Client: The target is a TonB C-terminal domain-containing protein from Sphingomonas: MTLLTLLTLVQAMPLVPTPVPAAPPIARSPIDWAALPPLPYRRTPQPTTSMVNFVVTELRRNECPRPMPVMGRTQLQVDVAVLIGEDDLVRATIPRAIGCPTVEQYGAGLVVSFARGNLMPHFVKGGSWYRASLRFDWTE

The starting binder is a nanobody: QLQLVESGGGLVQAGGSMRLSCAASGSIRDYAMGWHRQAPGKQRELVAAIFFSLTRYDDSVKGRFTISRDNTKNTVYLQMNSLKVEDTAVYYCARAEVPGDEPDYWGQGTQVTVSS

Folding the sequences together gives this model.
């Protein structure tokens, strides 16, 4: 028995491109990740070395699936669906599952941090869903 | 300008418990919050951190200390159980944008002394 089984911190956000009132709990509707528009950053953020180091440590510590290195470099993409409200604030995040709940939740939190004060103004009335993609890149 | 004020430190016997509080003058919800400590003659070290639902602990305190927060009160807590003499230090609350960043705000610290 490992302590890793006790650290699953998955946060599920509602998947609501079209509201379904009072529906019972069901399997989450699949997100069409390719159809989500990119989150409109004013300045496109890049993960810092410290953020990459955090991800690498968490992948190792939790024995998560790791991408295969290509020419000595490893790249991990973490996609996050992001609901931006009419006030241009992040209202919800849903990270794409990659088999590593701690890295998934970290990515969702990074998107909130990167979006703070950094989104193009005048978003769609009623709020809208976007895709934020984080790329973590390191050498082995 | 965010202010962080620690409280709850003091003298406690080994094996005892103590709870530290860190009151923030503004919202902490979207930030990484941490407890650091500095023992005499040693470098300051991260003890525990919380970022949204993620928590992390230094191996020396894992299973004994619990970090938590109350976003409605802008307060972070450190519950310390099974205290040891080596836990004696000044404990500092800190805020960073995300885990892994250097903190951008620090409290003044609160002394914790564990007697044998």
């Amino acid at each position: 028995m490992t302590l890793l089984t006790l650290l699953t911190l998955v946060q599920a956000m509602p998947l609501v491109p079209t509201p379904v009132p009072a529906a019972p709990p069901i399997a989450r509707s699949p997100i069409d990740w390719a159809a989500l528009p990119p989150l409109p950053y004013r300045r496109t953020p890049q993960p810092t070395t410290s953020m990459v180091n955090f991800v690498v440590t968490e992948l190792r510590r939790n024995e998560c699936p790791r991408p295969m290195p290509v020419m000595g470099r490893t790249q991990l993409q973490v996609d996050v669906a992001v609901l931006i409200g009419e006030d241009d604030l992040v209202r919800a995040t849903i990270p794409r599952a990659i088999g590593c709940p701690t890295v998934e939740q970290y990515g969702a939190g990074l998107v909130v941090s990167f979006a703070r004060g950094n989104l193009m103004p005048h978003f769609v009335k009623g709020g809208s869903w976007y895709r934020a993609s984080l790329r973590f890149d390191w050498t082995e | 300008q965010l202010q962080l004020v620690e409280s709850g430190g003091g003298l406690v016997q080994a094996g005892g418990s103590m709870r530290l509080s860190c009151a923030a003058s503004g919202s902490i919800r979207d930030y990484a919050m941490g407890w650091h400590r500095q023992a005499p003659g040693k470098q300051r070290e991260l003890v525990a951190a919380i970022f949204f639902s993620l928590t992390r602990y230094d191996d020396s305190v894992k299973g004994r200390f619990t970090i938590s927060r109350d976003n409605t009160k802008n307060t972070v807590y450190l519950q310390m159980n099974s205290l040891k003499v080596e836990d004696t230090a000044v404990y500092y609350c800190a805020r960073a944008e995300v885990p892994g960043d250097e903190p951008d705000y620090w409290g003044q610290g609160t002394q914790v002394t564990v007697s044998s």

How does it sit?

Consultant: All structures and binding effects here are computed, not measured. Numbering is sequential along each chain, without an antibody scheme.

In CDR1, Asp30 and Tyr31 rest against target Val112 and Arg116. CDR2 lays Phe51, Phe52 and Leu54 along the target helix bearing Thr102, Tyr106, Gly109 and Val112, while binder Arg56 forms a salt bridge with target Glu58. In CDR3, Glu97 bonds to target Ser113 and Arg116, Val98 meets target Met51 and Leu110, and Pro99 lies against target Phe54 and Tyr106.

Client: Does L54N with R56N improve binding?

Consultant: No, predicted binding is far worse, so the starting design remains the reference, our best so far. Binder Leu54 covers target Thr102 and Tyr106, and binder Arg56 pairs with target Glu58. Asparagines probably replace neither the nonpolar surface nor the charge, though the candidate has no reliable pose to inspect.

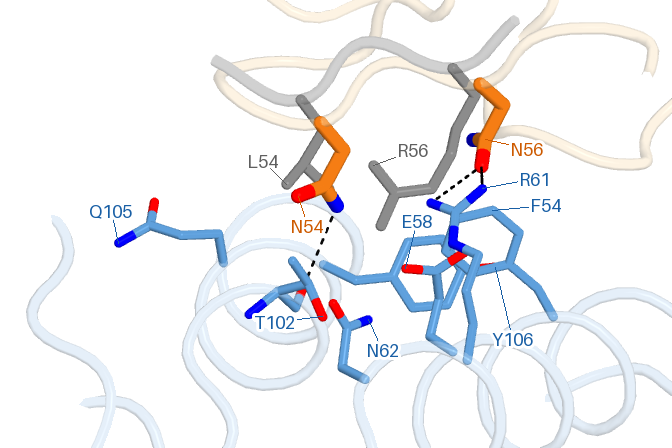
L54N and R56N near target Glu58, Arg61, Thr102 and Tyr106, with old side chains gray, new ones orange and target residues blue. In every panel, a dashed line is a polar contact in that particular model; the text counts only contacts that most of the models share.

Client: Is S53L with L54Q a gain or a loss?

Consultant: Seemingly a large loss, with no dependable placement predicted. In the reference, binder Ser53 only grazes target Gln105. Leucine adds bulk there, while glutamine puts a polar amide where binder Leu54 meets the helix. Either could be responsible.

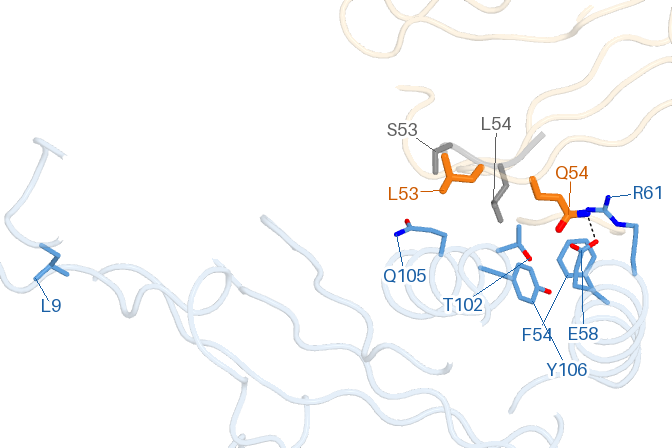
S53L and L54Q beside target Thr102, Gln105 and Tyr106.

Client: Does L54V with E97D weaken or strengthen binding?

Consultant: It weakens predicted binding greatly and leaves the pose uncertain. Both edits keep the chemistry but shorten the side chain, so reach may matter: valine toward target Thr102 and Tyr106, aspartate toward target Ser113 and Arg116.

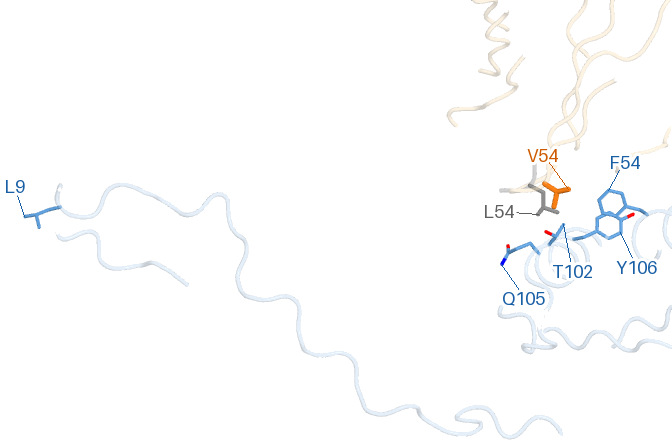
L54V beside target Thr102, Gln105 and Tyr106.

Client: How would Y31N with E97R change engagement with the target?

Consultant: It strengthens modelled engagement greatly, and this candidate becomes the reference. Binder Asn31 gives up the tyrosine's contact with target Arg116, and binder Arg97 loses the glutamate's bonds, merely brushing target Thr48 and Met51. However, binder Asp30 leaves target Val112 and gains a salt bridge to target Arg116 and a backbone hydrogen bond to target Ser113. That rearrangement may explain what the edited residues' own contacts do not.

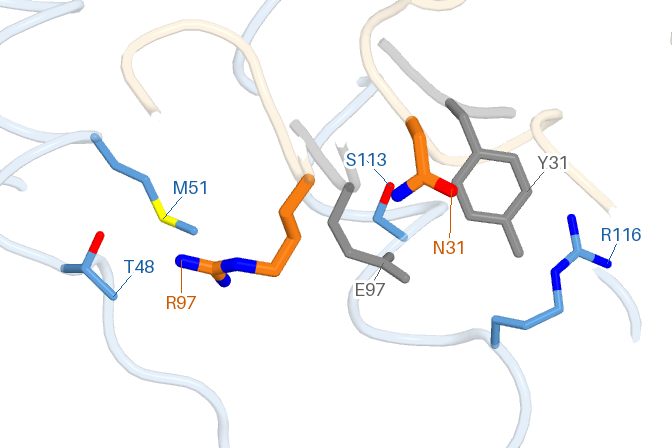
Y31N and E97R with target Thr48, Met51, Ser113 and Arg116.

Client: Does F51I with R56N improve binding?

Consultant: No, expected binding is far worse, and the nanobody sits differently. Binder Phe51 spans target Tyr106, Gly109 and Leu110, whereas isoleucine hardly reaches Tyr106. Glycine leaves a shallow space on a helix, which probably suits a broad ring. Binder Asn56 also loses the salt bridge to target Glu58, so the blame cannot be assigned.

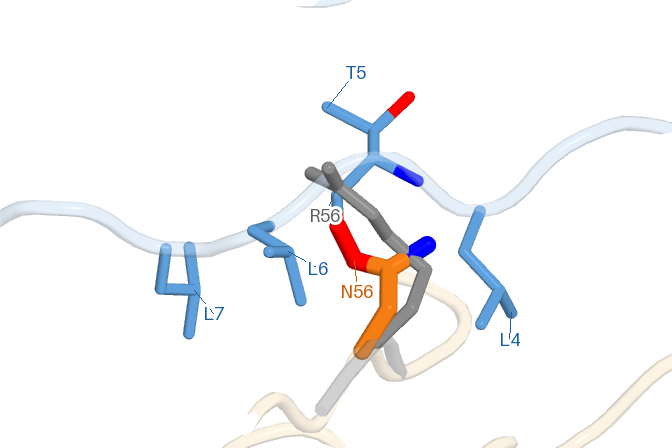
R56N with target Leu4, Thr5, Leu6 and Leu7, the old binder overlaid on the new pose.

Client: Is R97E with D101S a gain or a loss?

Consultant: A loss, by prediction. Binder Glu97 finds no lasting contact in place of arginine's faint ones, and the hydrogen bond from binder Asp101 to target Ser50 fades to a light touch with serine. Losing that bond is a plausible cause.

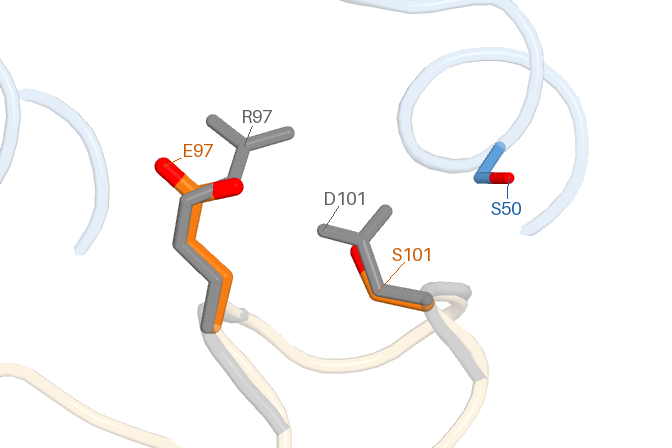
R97E and D101S with target Ser50, the old binder overlaid on the new pose.

Client: Does F51Y with D101L weaken or strengthen binding?

Consultant: It weakens computed binding sharply, and no trustworthy pose emerges. Tyrosine adds a hydroxyl that may be hard to accommodate near target Gly109 and Leu110, while leucine's side chain cannot hydrogen-bond to target Ser50.

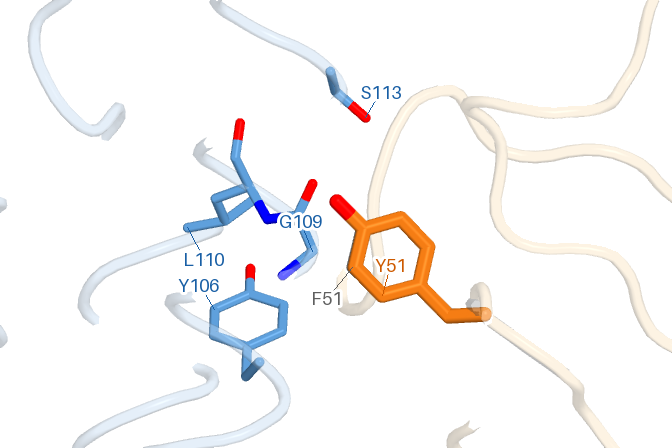
F51Y overlaid on the reference pose, with target Tyr106, Gly109, Leu110 and Ser113.

Client: How would R29Q with S53G change engagement?

Consultant: It leaves predicted engagement about the same, and the reference stays. Binder Gln29 removes a positive charge near target Arg116, and binder Gly53 drops a glancing contact with target Gln105. Both effects may be minor, or they may cancel.

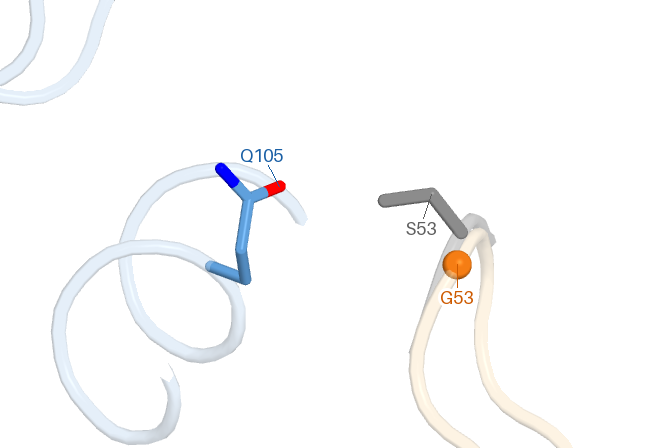
S53G beside target Gln105.

Client: Does F51W with P99I improve binding?

Consultant: Yes, predicted binding improves, and both edits enter the reference. Binder Trp51 covers the same target residues, Tyr106, Gly109 and Leu110, with a larger ring. Binder Ile99 stays against target Phe54 and Tyr106, though without proline's backbone hydrogen bond. Target Ser113 now bonds to binder Arg97 instead of Asp30. Fuller nonpolar packing may be the benefit, but neither edit can be credited alone.

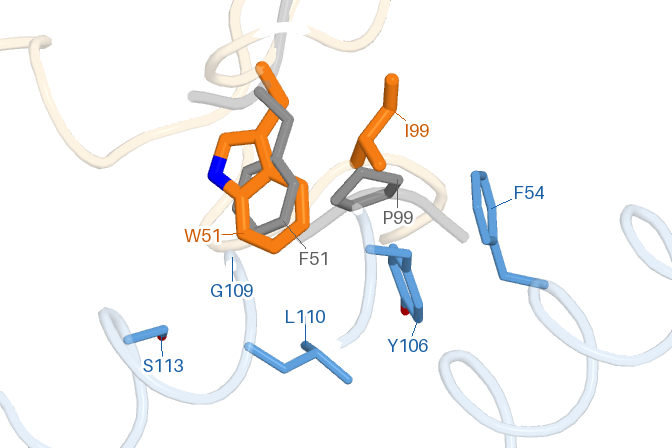
F51W and P99I with target Phe54, Tyr106, Gly109 and Leu110.

Client: Is I99M with G100E a gain or a loss?

Consultant: Seemingly a large loss, with a shift in the modelled pose. Binder Met99 keeps target Phe54 but trades packing against target Tyr106 for a backbone hydrogen bond. Binder Glu100 presses on target Ser50 and Phe54, which glycine only skims. Its bulk may displace the loop, since binder Val98 loses target Met51 and binder Asp101 loses its bond to target Ser50.

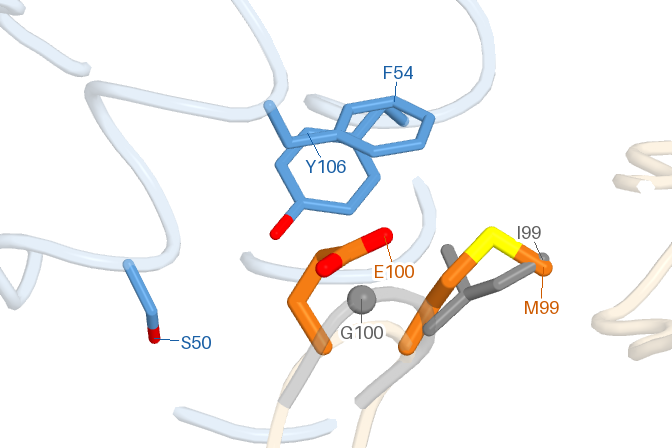
I99M and G100E with target Ser50, Phe54 and Tyr106.

Client: Does V98A with I99R weaken or strengthen binding?

Consultant: It weakens expected binding severely, leaving no credible pose. In the reference, these positions cover a hydrophobic target patch of Met51, Phe54, Tyr106 and Leu110. Alanine offers it less surface, and arginine brings a charge that is probably costly to bury.

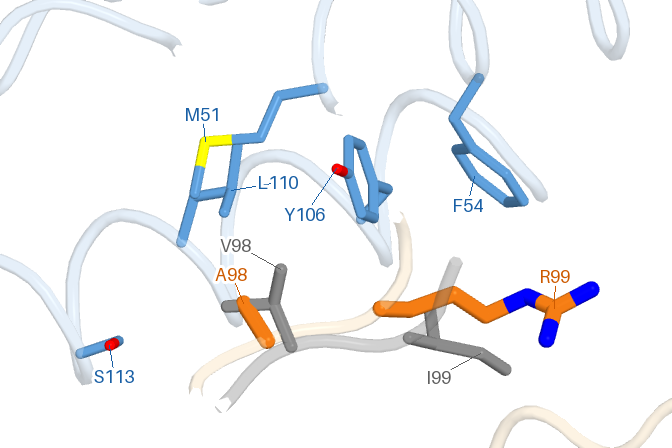
V98A and I99R with target Met51, Phe54, Tyr106 and Leu110.

Client: How would L54D with R56E change engagement?

Consultant: It weakens predicted engagement greatly, and the placement is unresolved. Aspartate puts a charge where leucine nestles against target Thr102, Gln105 and Tyr106. Glutamate would probably repel target Glu58, the arginine's partner, even with target Arg61 nearby.

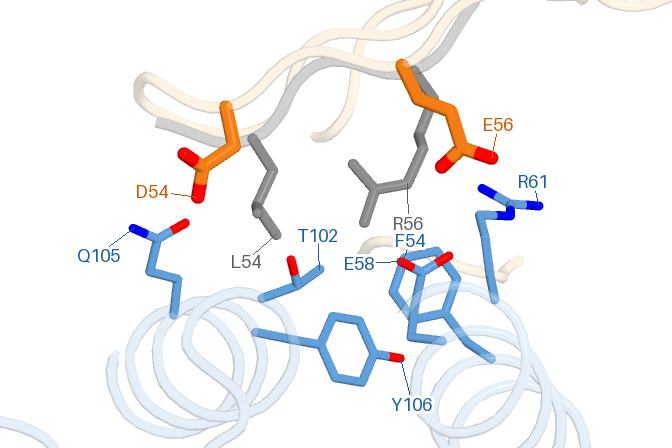
L54D and R56E overlaid on the reference pose, with target Glu58, Arg61, Thr102 and Tyr106.

Client: Does V98I with G100Y improve binding?

Consultant: No, computed binding is far worse. Binder Ile98 keeps target Leu110 but swaps target Met51 for Ser113. Binder Tyr100 settles on target Phe54, while binder Ile99 loses that ring and binder Asp101 loses its bond to target Ser50. A side chain in place of glycine may again be disturbing its neighbours.

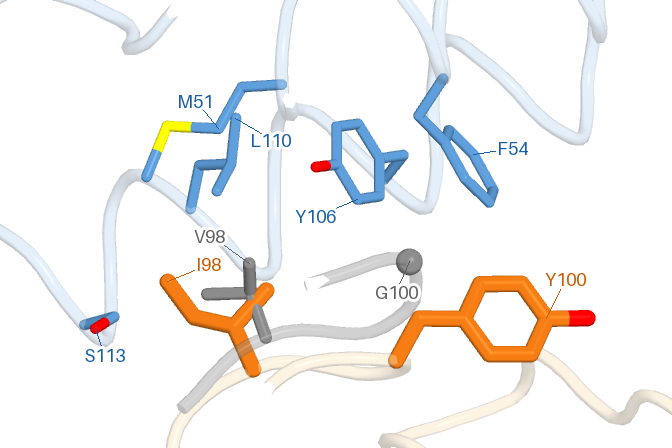
V98I and G100Y with target Met51, Phe54, Leu110 and Ser113.

Client: Is R56D with I99V a gain or a loss?

Consultant: A large predicted loss, without a reliable pose. Aspartate replaces the positive partner of target Glu58 with a like charge, and valine trims the side chain lying against target Phe54 and Tyr106. Both could contribute.

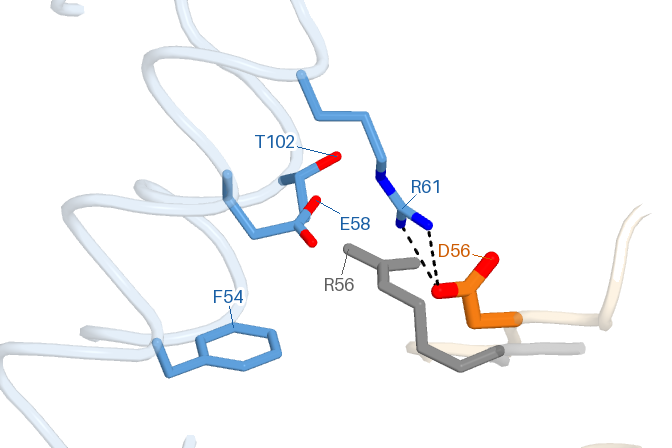
R56D near target Glu58 and Arg61.

Client: Does N31F with R97E weaken or strengthen binding?

Consultant: It strengthens predicted binding, and this candidate becomes the reference. Binder Phe31 lies against target Arg116, where asparagine has no stable contact. Binder Glu97 hydrogen-bonds to target Ser113, as arginine does, and adds a salt bridge to target Arg116. Binder Asp30 regains target Val112, although binder Val98 loses target Met51. Since R97E also appears in a losing candidate, its value probably depends on its surroundings, perhaps on a ring steadying target Arg116.

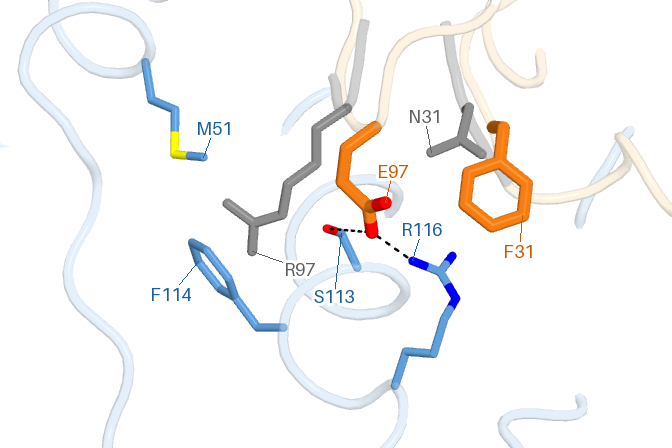
N31F and R97E with target Met51, Ser113 and Arg116.

Client: Which design is best overall?

Consultant: That candidate, with a confidently modelled interface and far better predicted binding than the start. Its net edits are Y31F, F51W and P99I: QLQLVESGGGLVQAGGSMRLSCAASGSIRDFAMGWHRQAPGKQRELVAAIWFSLTRYDDSVKGRFTISRDNTKNTVYLQMNSLKVEDTAVYYCARAEVIGDEPDYWGQGTQVTVSS

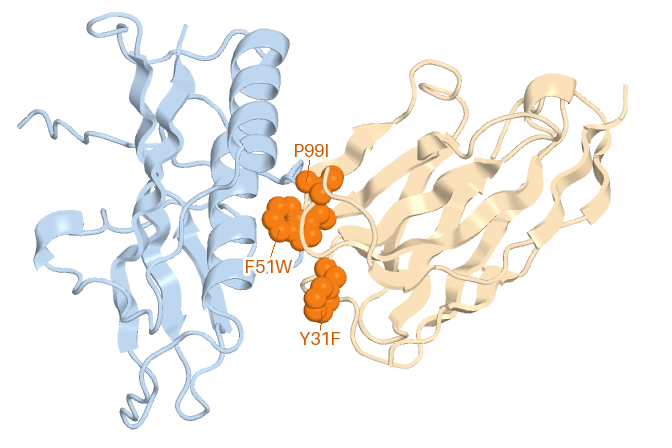
The whole final complex, with the target pale blue, the binder pale orange and side chains that differ from the start as orange spheres.

Client: What does this target want from a binder?

Consultant: The predictions favor hydrophobic cover around target Tyr106: aromatic Trp51 and Phe52 from the binder over target Gly109, and aliphatic Leu54, Val98 and Ile99 from the binder over target Thr102, Leu110 and Phe54, respectively. Around that core, they favor binder Arg56 opposite target Glu58 and binder Asp101 bonding to target Ser50. Target Arg116 appears to want an acidic partner, either binder Asp30 or, in the best design, binder Glu97 alongside aromatic Phe31.

Because the edits come in pairs, these single-position preferences are inferences. With that caution, the predictions favor avoiding polar or shorter residues at binder position 54, losing the positive charge at 56, shrinking or charging 98 and 99, adding bulk at 100, and removing the aspartate at 101.